# A nanobody against a Parcubacteria DUF4446 protein

The target was a DUF4446 domain-containing protein from the Parcubacteria group, possibly a single domain of it.

Target sequence: MISFLKKKKEPETLEDALKEISELKRELKNASEEIKALKEQSAFFVSKIGIVRYNPFSSAGGDQSFSMAILDKNGTGAVVTSLYALEGNRVYGKPVEKGKSSYSLSEEEKKAINEAVNGGK

Starting nanobody: EVQLVESGGGLVQPGGSLRLSCAASGYTVSTYATGWYRQAPGKGREFVAAIWSDGGTNYADSVKGRFTISRDNSKNTVYLQMNSLRAEDTAVYYCAALDEGRPSLGYWGQGTQVTVSS

The predicted pose of the binder on its target:
């Protein structure tokens, strides 16, 4: 269908058309306010994810280690590392605020944050 | 640059002891995880023992109670004390090190031969 969707009822008088315009203006205002509210909220949604996988000893097993950043639009959230090596596992969770952390970050954690911020959309 | 030099391998009788050393240069052993792997002829590399920067250790089941891994920060060296050696412990032993701050890069030594034979 290349035309607009068929309306249920067309206005038959000038008065009916003016009422419909008034209703459409109100609905548009409400929709615009809702869009504005959603845009403001979206800054805190998780929207940036970056992951780096690695195996420090590639000749000694599979690639099970990773660092993953999980961030909002402002680069705020967390980075999680699971390091499997030497038949041991270390798991680190670090807060990230605007792309930085109060905790010391590994190079792979920084890389995951960079990929989340710069390589994603 | 990071280098790992193993020493202390040799020929020993069953029931004997050896101490392997892994001398590190280009990094500080207290900030790295260090471990030992071994490879017998015709087999893949097998995990032996590790010590993490926090001092935590783990061992393969086949060596628990016989081998002890330790670290001397003043000499920048990790040791593997091997007691009650058996013929099945015969292998090339490799030191392996991992920068926990850059864990995509693991390093290997060249290996030292341990032979347990009558």
């Amino acid at each position: 269908m290349i035309s607009f969707l068929k309306k249920k009822k067309e206005p038959e008088t000038l008065e009916d058309a003016l009422k419909e315009i008034s209703e459409l203006k109100r609905e548009l205002k409400n929709a615009s306010e809702e869009i504005k509210a959603l845009k403001e909220q979206s800054a805190f949604f998780v929207s940036k994810i970056g992951i780096v996988r690695y195996n420090p000893f590639s000749s000694a097993g599979g690639d099970q280690s990773f660092s993953m950043a999980i961030l909002d639009k402002n680069g705020t959230g967390a980075v999680v590392t699971s390091l499997y090596a030497l038949e041991g596992n270390r798991v680190y969770g670090k807060p990230v605020e605007k792309g930085k952390s109060s905790y010391s970050l590994s190079e792979e954690e920084k890389k995951a944050i960079n990929e989340a911020v710069n390589g994603g959309k | 640059e990071v280098q790992l030099v193993e020493s202390g391998g040799g020929l020993v009788q069953p029931g004997g002891s050896l101490r392997l050393s892994c001398a590190a240069s280009g990094y500080t052993v207290s900030t790295y995880a260090t471990g030992w792997y071994r490879q017998a002829p015709g087999k893949g590399r097998e995990f032996v023992a590790a010590i993490w920067s926090d001092g935590g250790t783990n061992y393969a089941d086949s060596v628990k109670g016989r081998f002890t891994i330790s670290r001397d920060n003043s000499k920048n060296t990790v040791y593997l004390q091997m007691n009650s050696l058996r013929a099945e412990d015969t292998a090339v032993y490799y030191c392996a090190a991992l920068d926990e701050g850059r864990p995509s890069l693991g390093y290997w030594g060249q290996g030292t031969q341990v032979t347990v034979s009558s």

All structures and binding outcomes here were computed, and none was measured. Numbering runs sequentially along each chain. Residues are the binder's unless marked as the target's.

In the starting model, framework residues Y37 and F47, with CDR2's A50, surrounded target L86. Also in CDR2, W52 lay against target A85, G88 and R90, D54 formed a salt bridge with that arginine, and N58 hydrogen-bonded to the neighboring backbone. A96, L98 and framework W108 covered target F57, while CDR3 reached across to target E107 and E108. Each mutant was compared with the baseline, the best design up to that point.

## N58L, R102K, P103Q

N to L at position 58 replaced hydrogen bonds to the backbone of target L86 and E87. In CDR3, R to K at 102 altered a contact with target E107, and P to Q at 103 one with target Y54, L83 and E108. Predicted binding was severely impaired. No reliable pose emerged, leaving the cause unresolved.

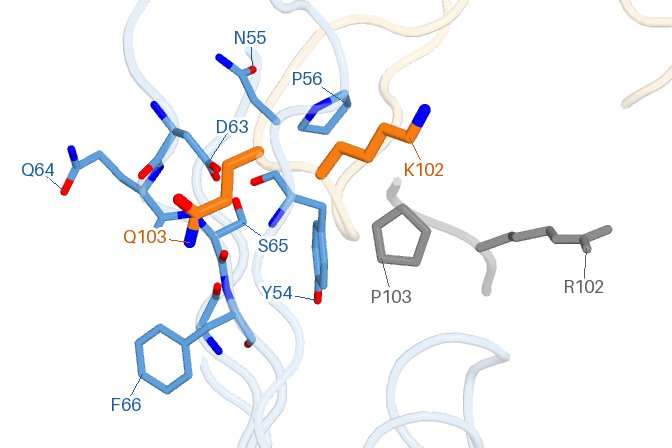
P103Q and R102K are overlaid on the earlier pose near target Y54, N55 and P56, with old side chains gray, new ones orange and target residues blue. Here and below, any dashes link polar atoms that lie close in one sampled model; the description keeps to bonds found in a majority of the models.

## G101R, G106R

G to R at positions 101 and 106 replaced CDR3 glycines whose backbones bonded to target E107 and P56, respectively. Engagement was predicted to weaken. R101's backbone bonded to target K94, and R106 rested on target P56 and F57. S104 lost target E108, suggesting that the bulkier loop sat differently.

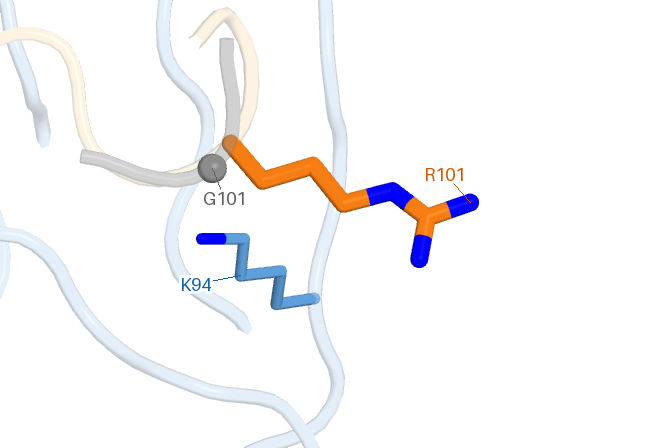
G101R is shown by target K94, with the old binder overlaid on the new pose.

## T34I, G101Q, P103L

T to I at position 34 changed a CDR1 residue grazing target L86. G to Q at 101 and P to L at 103 changed the contacts with target E107 and with target Y54, L83 and E108. These swaps raised predicted affinity and became the baseline.

I34 remained peripheral, Q101's backbone bonded to target K94, and L103 settled against target T81 and Y92. E100 also reached target Y92, while S104 lost target E108. Better coverage of the target's strands may have helped, though no swap was isolated.

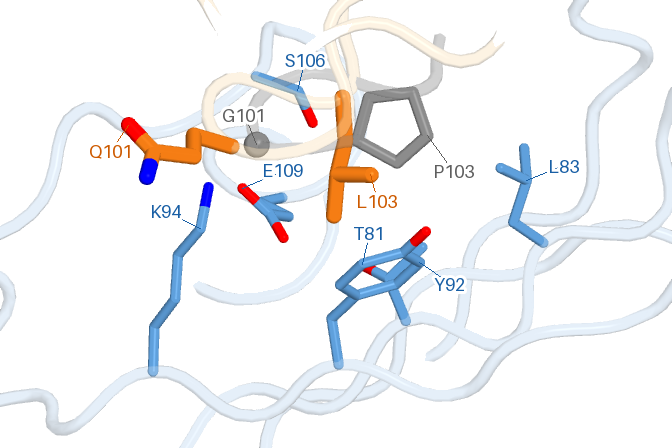
P103L and G101Q are shown near target T81, Y92 and K94, with the old binder overlaid on the new pose.

## I34V, D54N, G106Q

I to V at position 34 trimmed a marginal contact, D to N at 54 neutralized the partner of target R90, and G to Q at 106 added bulk beside target P56. Predicted affinity fell far below the baseline. Q106 met target P56 and F57, but N54 held no steady contact, making the lost salt bridge a plausible cause.

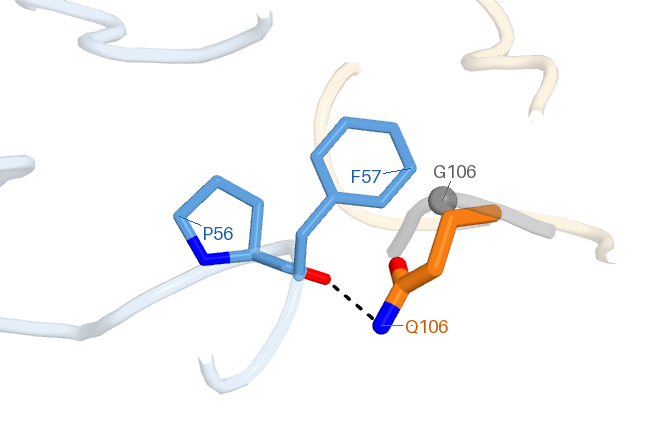
G106Q is shown beside target P56 and F57.

## D54G, L103Y

D to G at position 54 removed the acid facing target R90, and L to Y at 103 enlarged the residue on target T81 and Y92. Modelled binding suffered heavily. Y103 kept those contacts and added target E109, but this apparently could not offset the missing salt bridge.

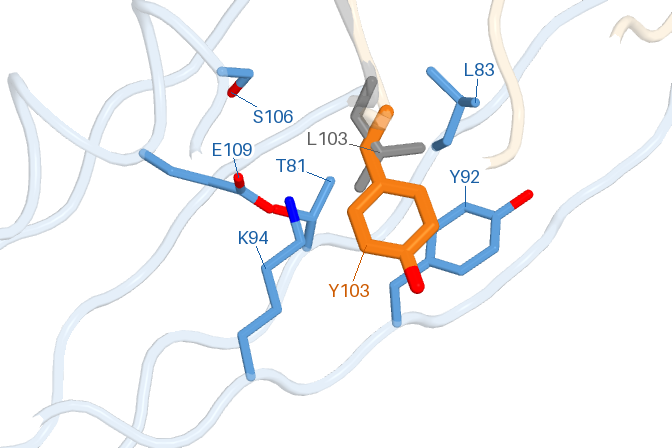
L103Y is shown near target T81, Y92 and E109.

## N58W, Y107R

N to W at position 58 replaced the amide bonded to the target's backbone, and Y to R at 107 changed a CDR3 residue skimming target F57. Engagement was expected to be much weaker. W58 leaned on target E87 without those hydrogen bonds, while R107 stayed marginal, so position 58 was the likelier cause.

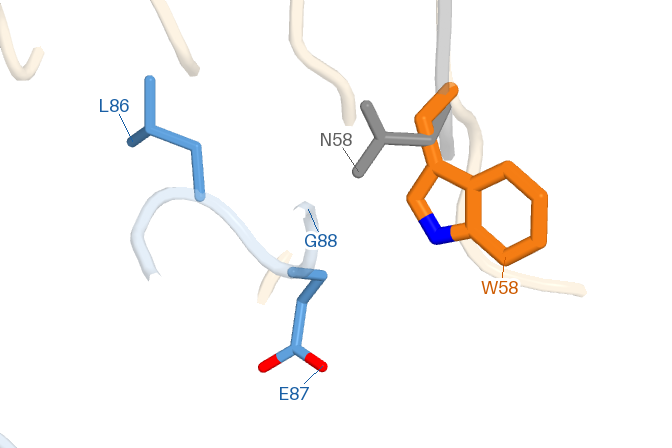
N58W is shown beside target L86, E87 and G88.

## A33K, D54Q

A to K at position 33 put a charge in CDR1 at the edge of target L86, and D to Q at 54 removed the charge paired with target R90. Predicted affinity dropped sharply. Without a dependable pose, contacts could not explain why.

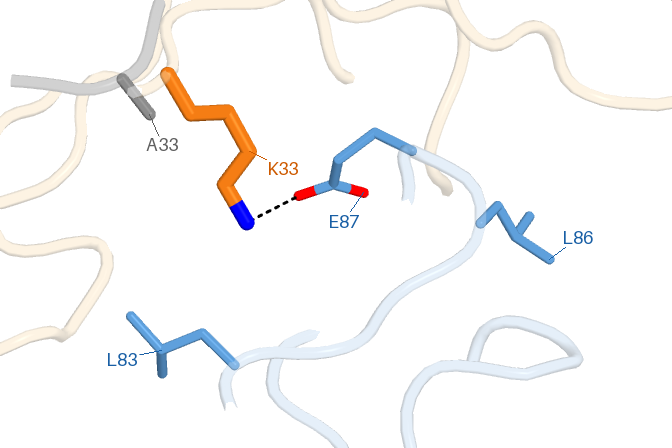
A33K is shown near target L83, L86 and E87.

## W52E, R102H, Y107V

W to E at position 52 removed the ring covering target L83, A85, G88 and R90. R to H at 102 changed a residue whose backbone bonded to target K94 and S106, and Y to V at 107 one skimming target F57. Computed affinity was greatly diminished.

The pose shifted, H102 met target E107, and E52 took over target R90 from D54. A substitute salt bridge seemed a poor exchange for the ring's broad surface.

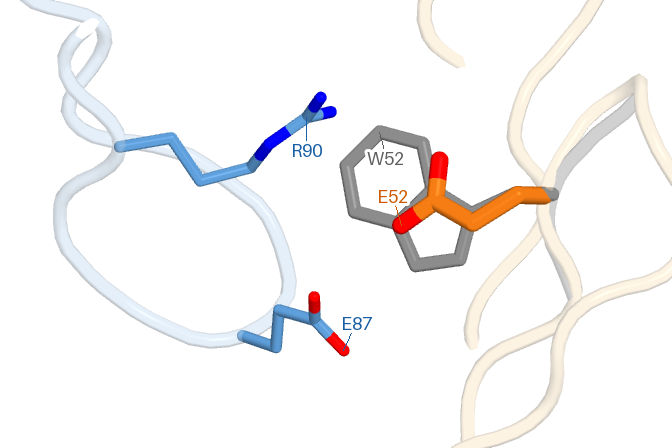
W52E is shown near target E87 and R90, with the old binder overlaid on the new pose.

## W52F, G106N

W to F at position 52 shrank that same ring, and G to N at 106 added a side chain at the backbone bond to target P56. Predicted binding was badly impaired. N106 still bonded there, but F52 touched only target L86 and R90, suggesting that a smaller aromatic could not span the patch.

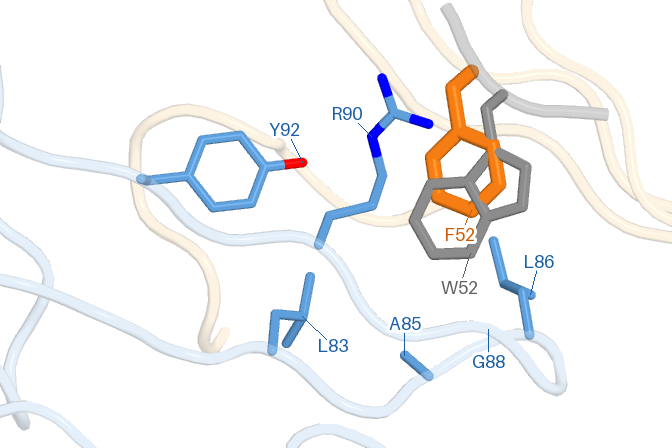
W52F is shown near target A85, L86, G88 and R90.

## G56D, L103P

G to D at position 56 placed an acid in CDR2 where glycine had grazed target R90. L to P at 103 restored proline at the contact with target T81 and Y92. Engagement was predicted to strengthen, and this mutant became the baseline.

D56 formed a second salt bridge with target R90. P103 lay against target T81, L83 and Y92, its backbone bonding to target Y54 and S106, and S104 regained target E108. Charge pairing and a stiffer loop could both have contributed.

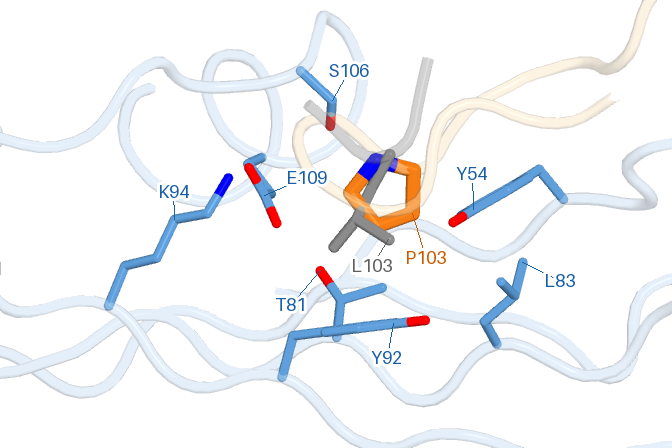
L103P is shown among target Y54, T81, L83, Y92 and S106.

## D54N, N58L

D to N at position 54 removed one acid from target R90, and N to L at 58 removed the amide holding the backbone of target L86 and E87. Predicted affinity fell steeply. N54 only brushed the arginine, and L58 merely rested on target E87. D56 apparently could not cover both losses.

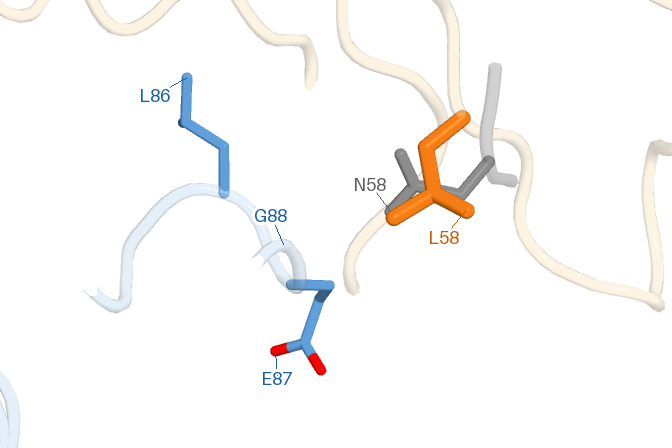
N58L is shown beside target L86, E87 and G88.

## L98V, P103L, L105N

In CDR3, L to V at position 98 shortened the residue on target F57 and L83. P to L at 103 replaced the proline on target T81, L83 and Y92, and L to N at 105 changed a fringe contact near target P56. Computed affinity slipped below the baseline.

V98 no longer reached target F57, and L103 lacked the backbone bond to target S106. Since L103 had appeared in an earlier gain, the shortened residue 98 was a reasonable suspect.

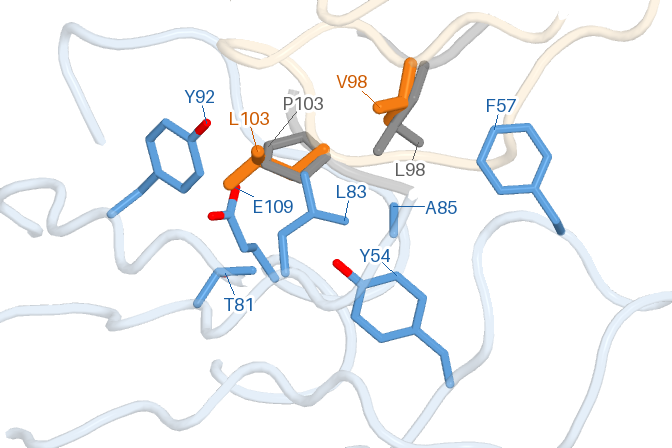
P103L and L98V are shown near target F57, T81, L83 and Y92.

## D54E, R102L, S104L

D to E at position 54 lengthened the acid at target R90. R to L at 102 replaced the residue lying along target residues 104 to 106, and S to L at 104 removed a hydrogen bond to target E108. Predicted binding deteriorated greatly. No trustworthy pose resulted, so whether glutamate alone would serve remained open.

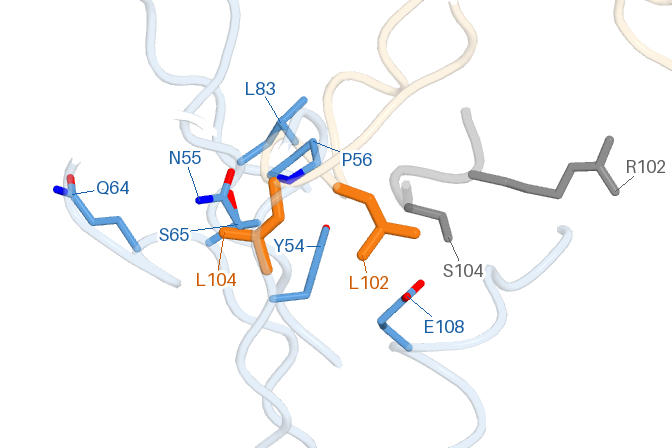
R102L and S104L are overlaid on the earlier pose near target Y54, P56 and E108.

## W52M, E100A

W to M at position 52 replaced the ring on target A85, G88 and R90, while E to A at 100 removed CDR3's hydrogen bond to target Y92. Engagement was expected to be far weaker. M52 touched target L86 and R90, A100 hardly met the target, and D56 lost its salt bridge. Tryptophan may have helped position the arginine.

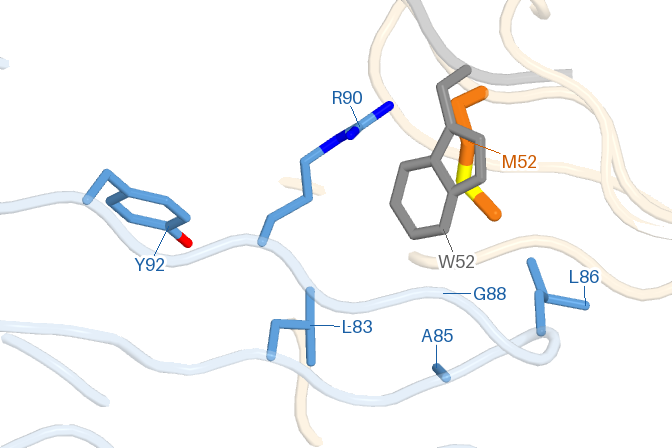
W52M is shown near target A85, L86, G88 and R90.

## G35L, A97L, G106P

G to L at position 35 and A to L at 97 enlarged small residues bordering target L86 and F57, respectively. G to P at 106 removed the backbone NH available to target P56. Predicted affinity dropped heavily. L35 and P106 met target F57, but the pose moved and Y37 and A50 left target L86. Crowding and the lost backbone bond were both plausible causes.

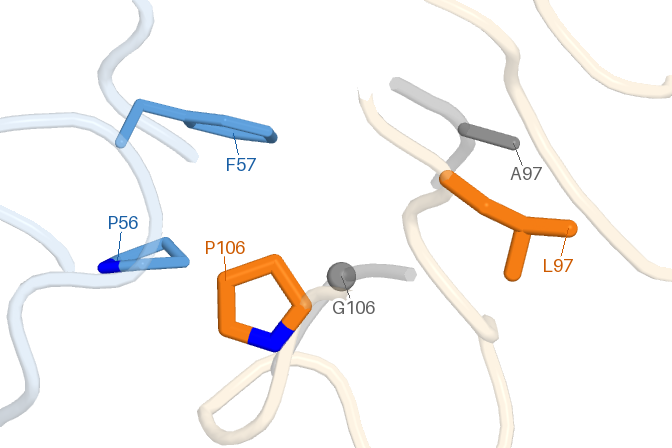
G106P and A97L are shown near target P56 and F57.

## D56N, E100K

D to N at position 56 neutralized a partner of target R90, and E to K at 100 reversed the charge bonded to target Y92. Modelled affinity declined from the baseline. Both new residues barely reached the target. Y32 took over the bond to target Y92, perhaps cushioning the loss.

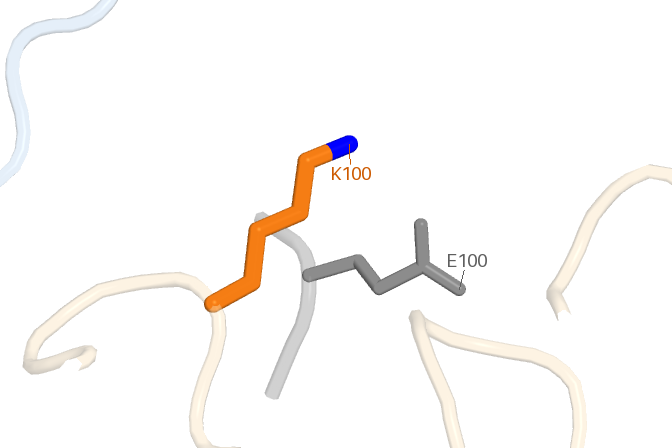
E100K is shown with the old binder overlaid on the new pose and no target residue close enough to draw.

## N58T, L98S, Y107F

N to T at position 58 shortened the residue bonded to the target's backbone. L to S at 98 made the contact with target F57 and L83 polar, and Y to F at 107 altered a marginal one with target F57. Predicted binding was strongly impaired. T58 only brushed target E87 and S98 lost target L83, suggesting that both were too short.

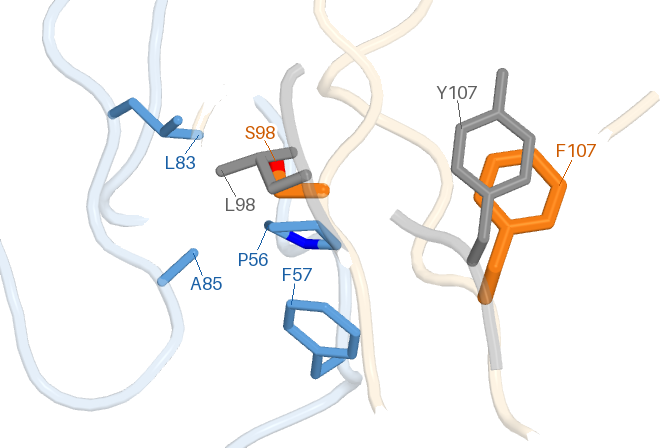
L98S and Y107F are shown near target P56, F57 and L83.

## The resulting design

The best design carried T to I at position 34, G to D at 56 and G to Q at 101, with proline back at 103. It was predicted to bind far better than the start, with moderate confidence in its interface.

Final nanobody: EVQLVESGGGLVQPGGSLRLSCAASGYTVSTYAIGWYRQAPGKGREFVAAIWSDGDTNYADSVKGRFTISRDNSKNTVYLQMNSLRAEDTAVYYCAALDEQRPSLGYWGQGTQVTVSS

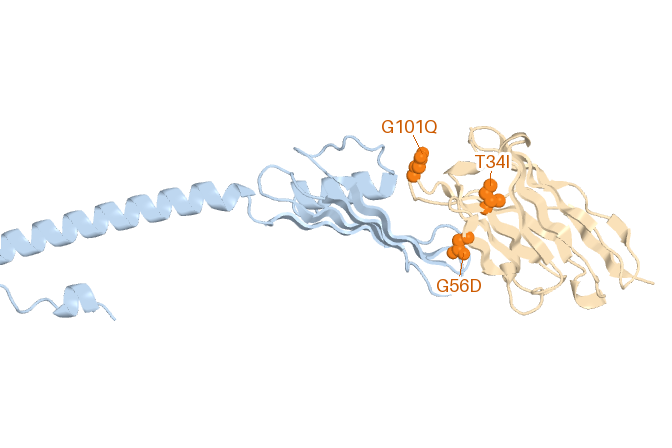
The final complex shows the target in pale blue, the binder in pale orange and side chains that differ from the start as orange spheres.

## What the predictions favor

Because swaps always came in groups, these preferences are inferences. The predictions favor aspartates at binder positions 54 and 56 around target R90, tryptophan at 52 beside them, and asparagine at 58 for the backbone of target L86 and E87. Target L86 and F57 suit hydrophobic cover from Y37, F47, A50, A96, L98 and W108.

In CDR3, they favor glutamate at 100 for target Y92, glutamine at 101 with its backbone toward target K94, proline or possibly leucine at 103, serine at 104 for target E108, and glycine at 106 against target P56. They argue against neutralizing the acids, shrinking W52 or L98, replacing N58, or adding bulk at 35, 97 and 106.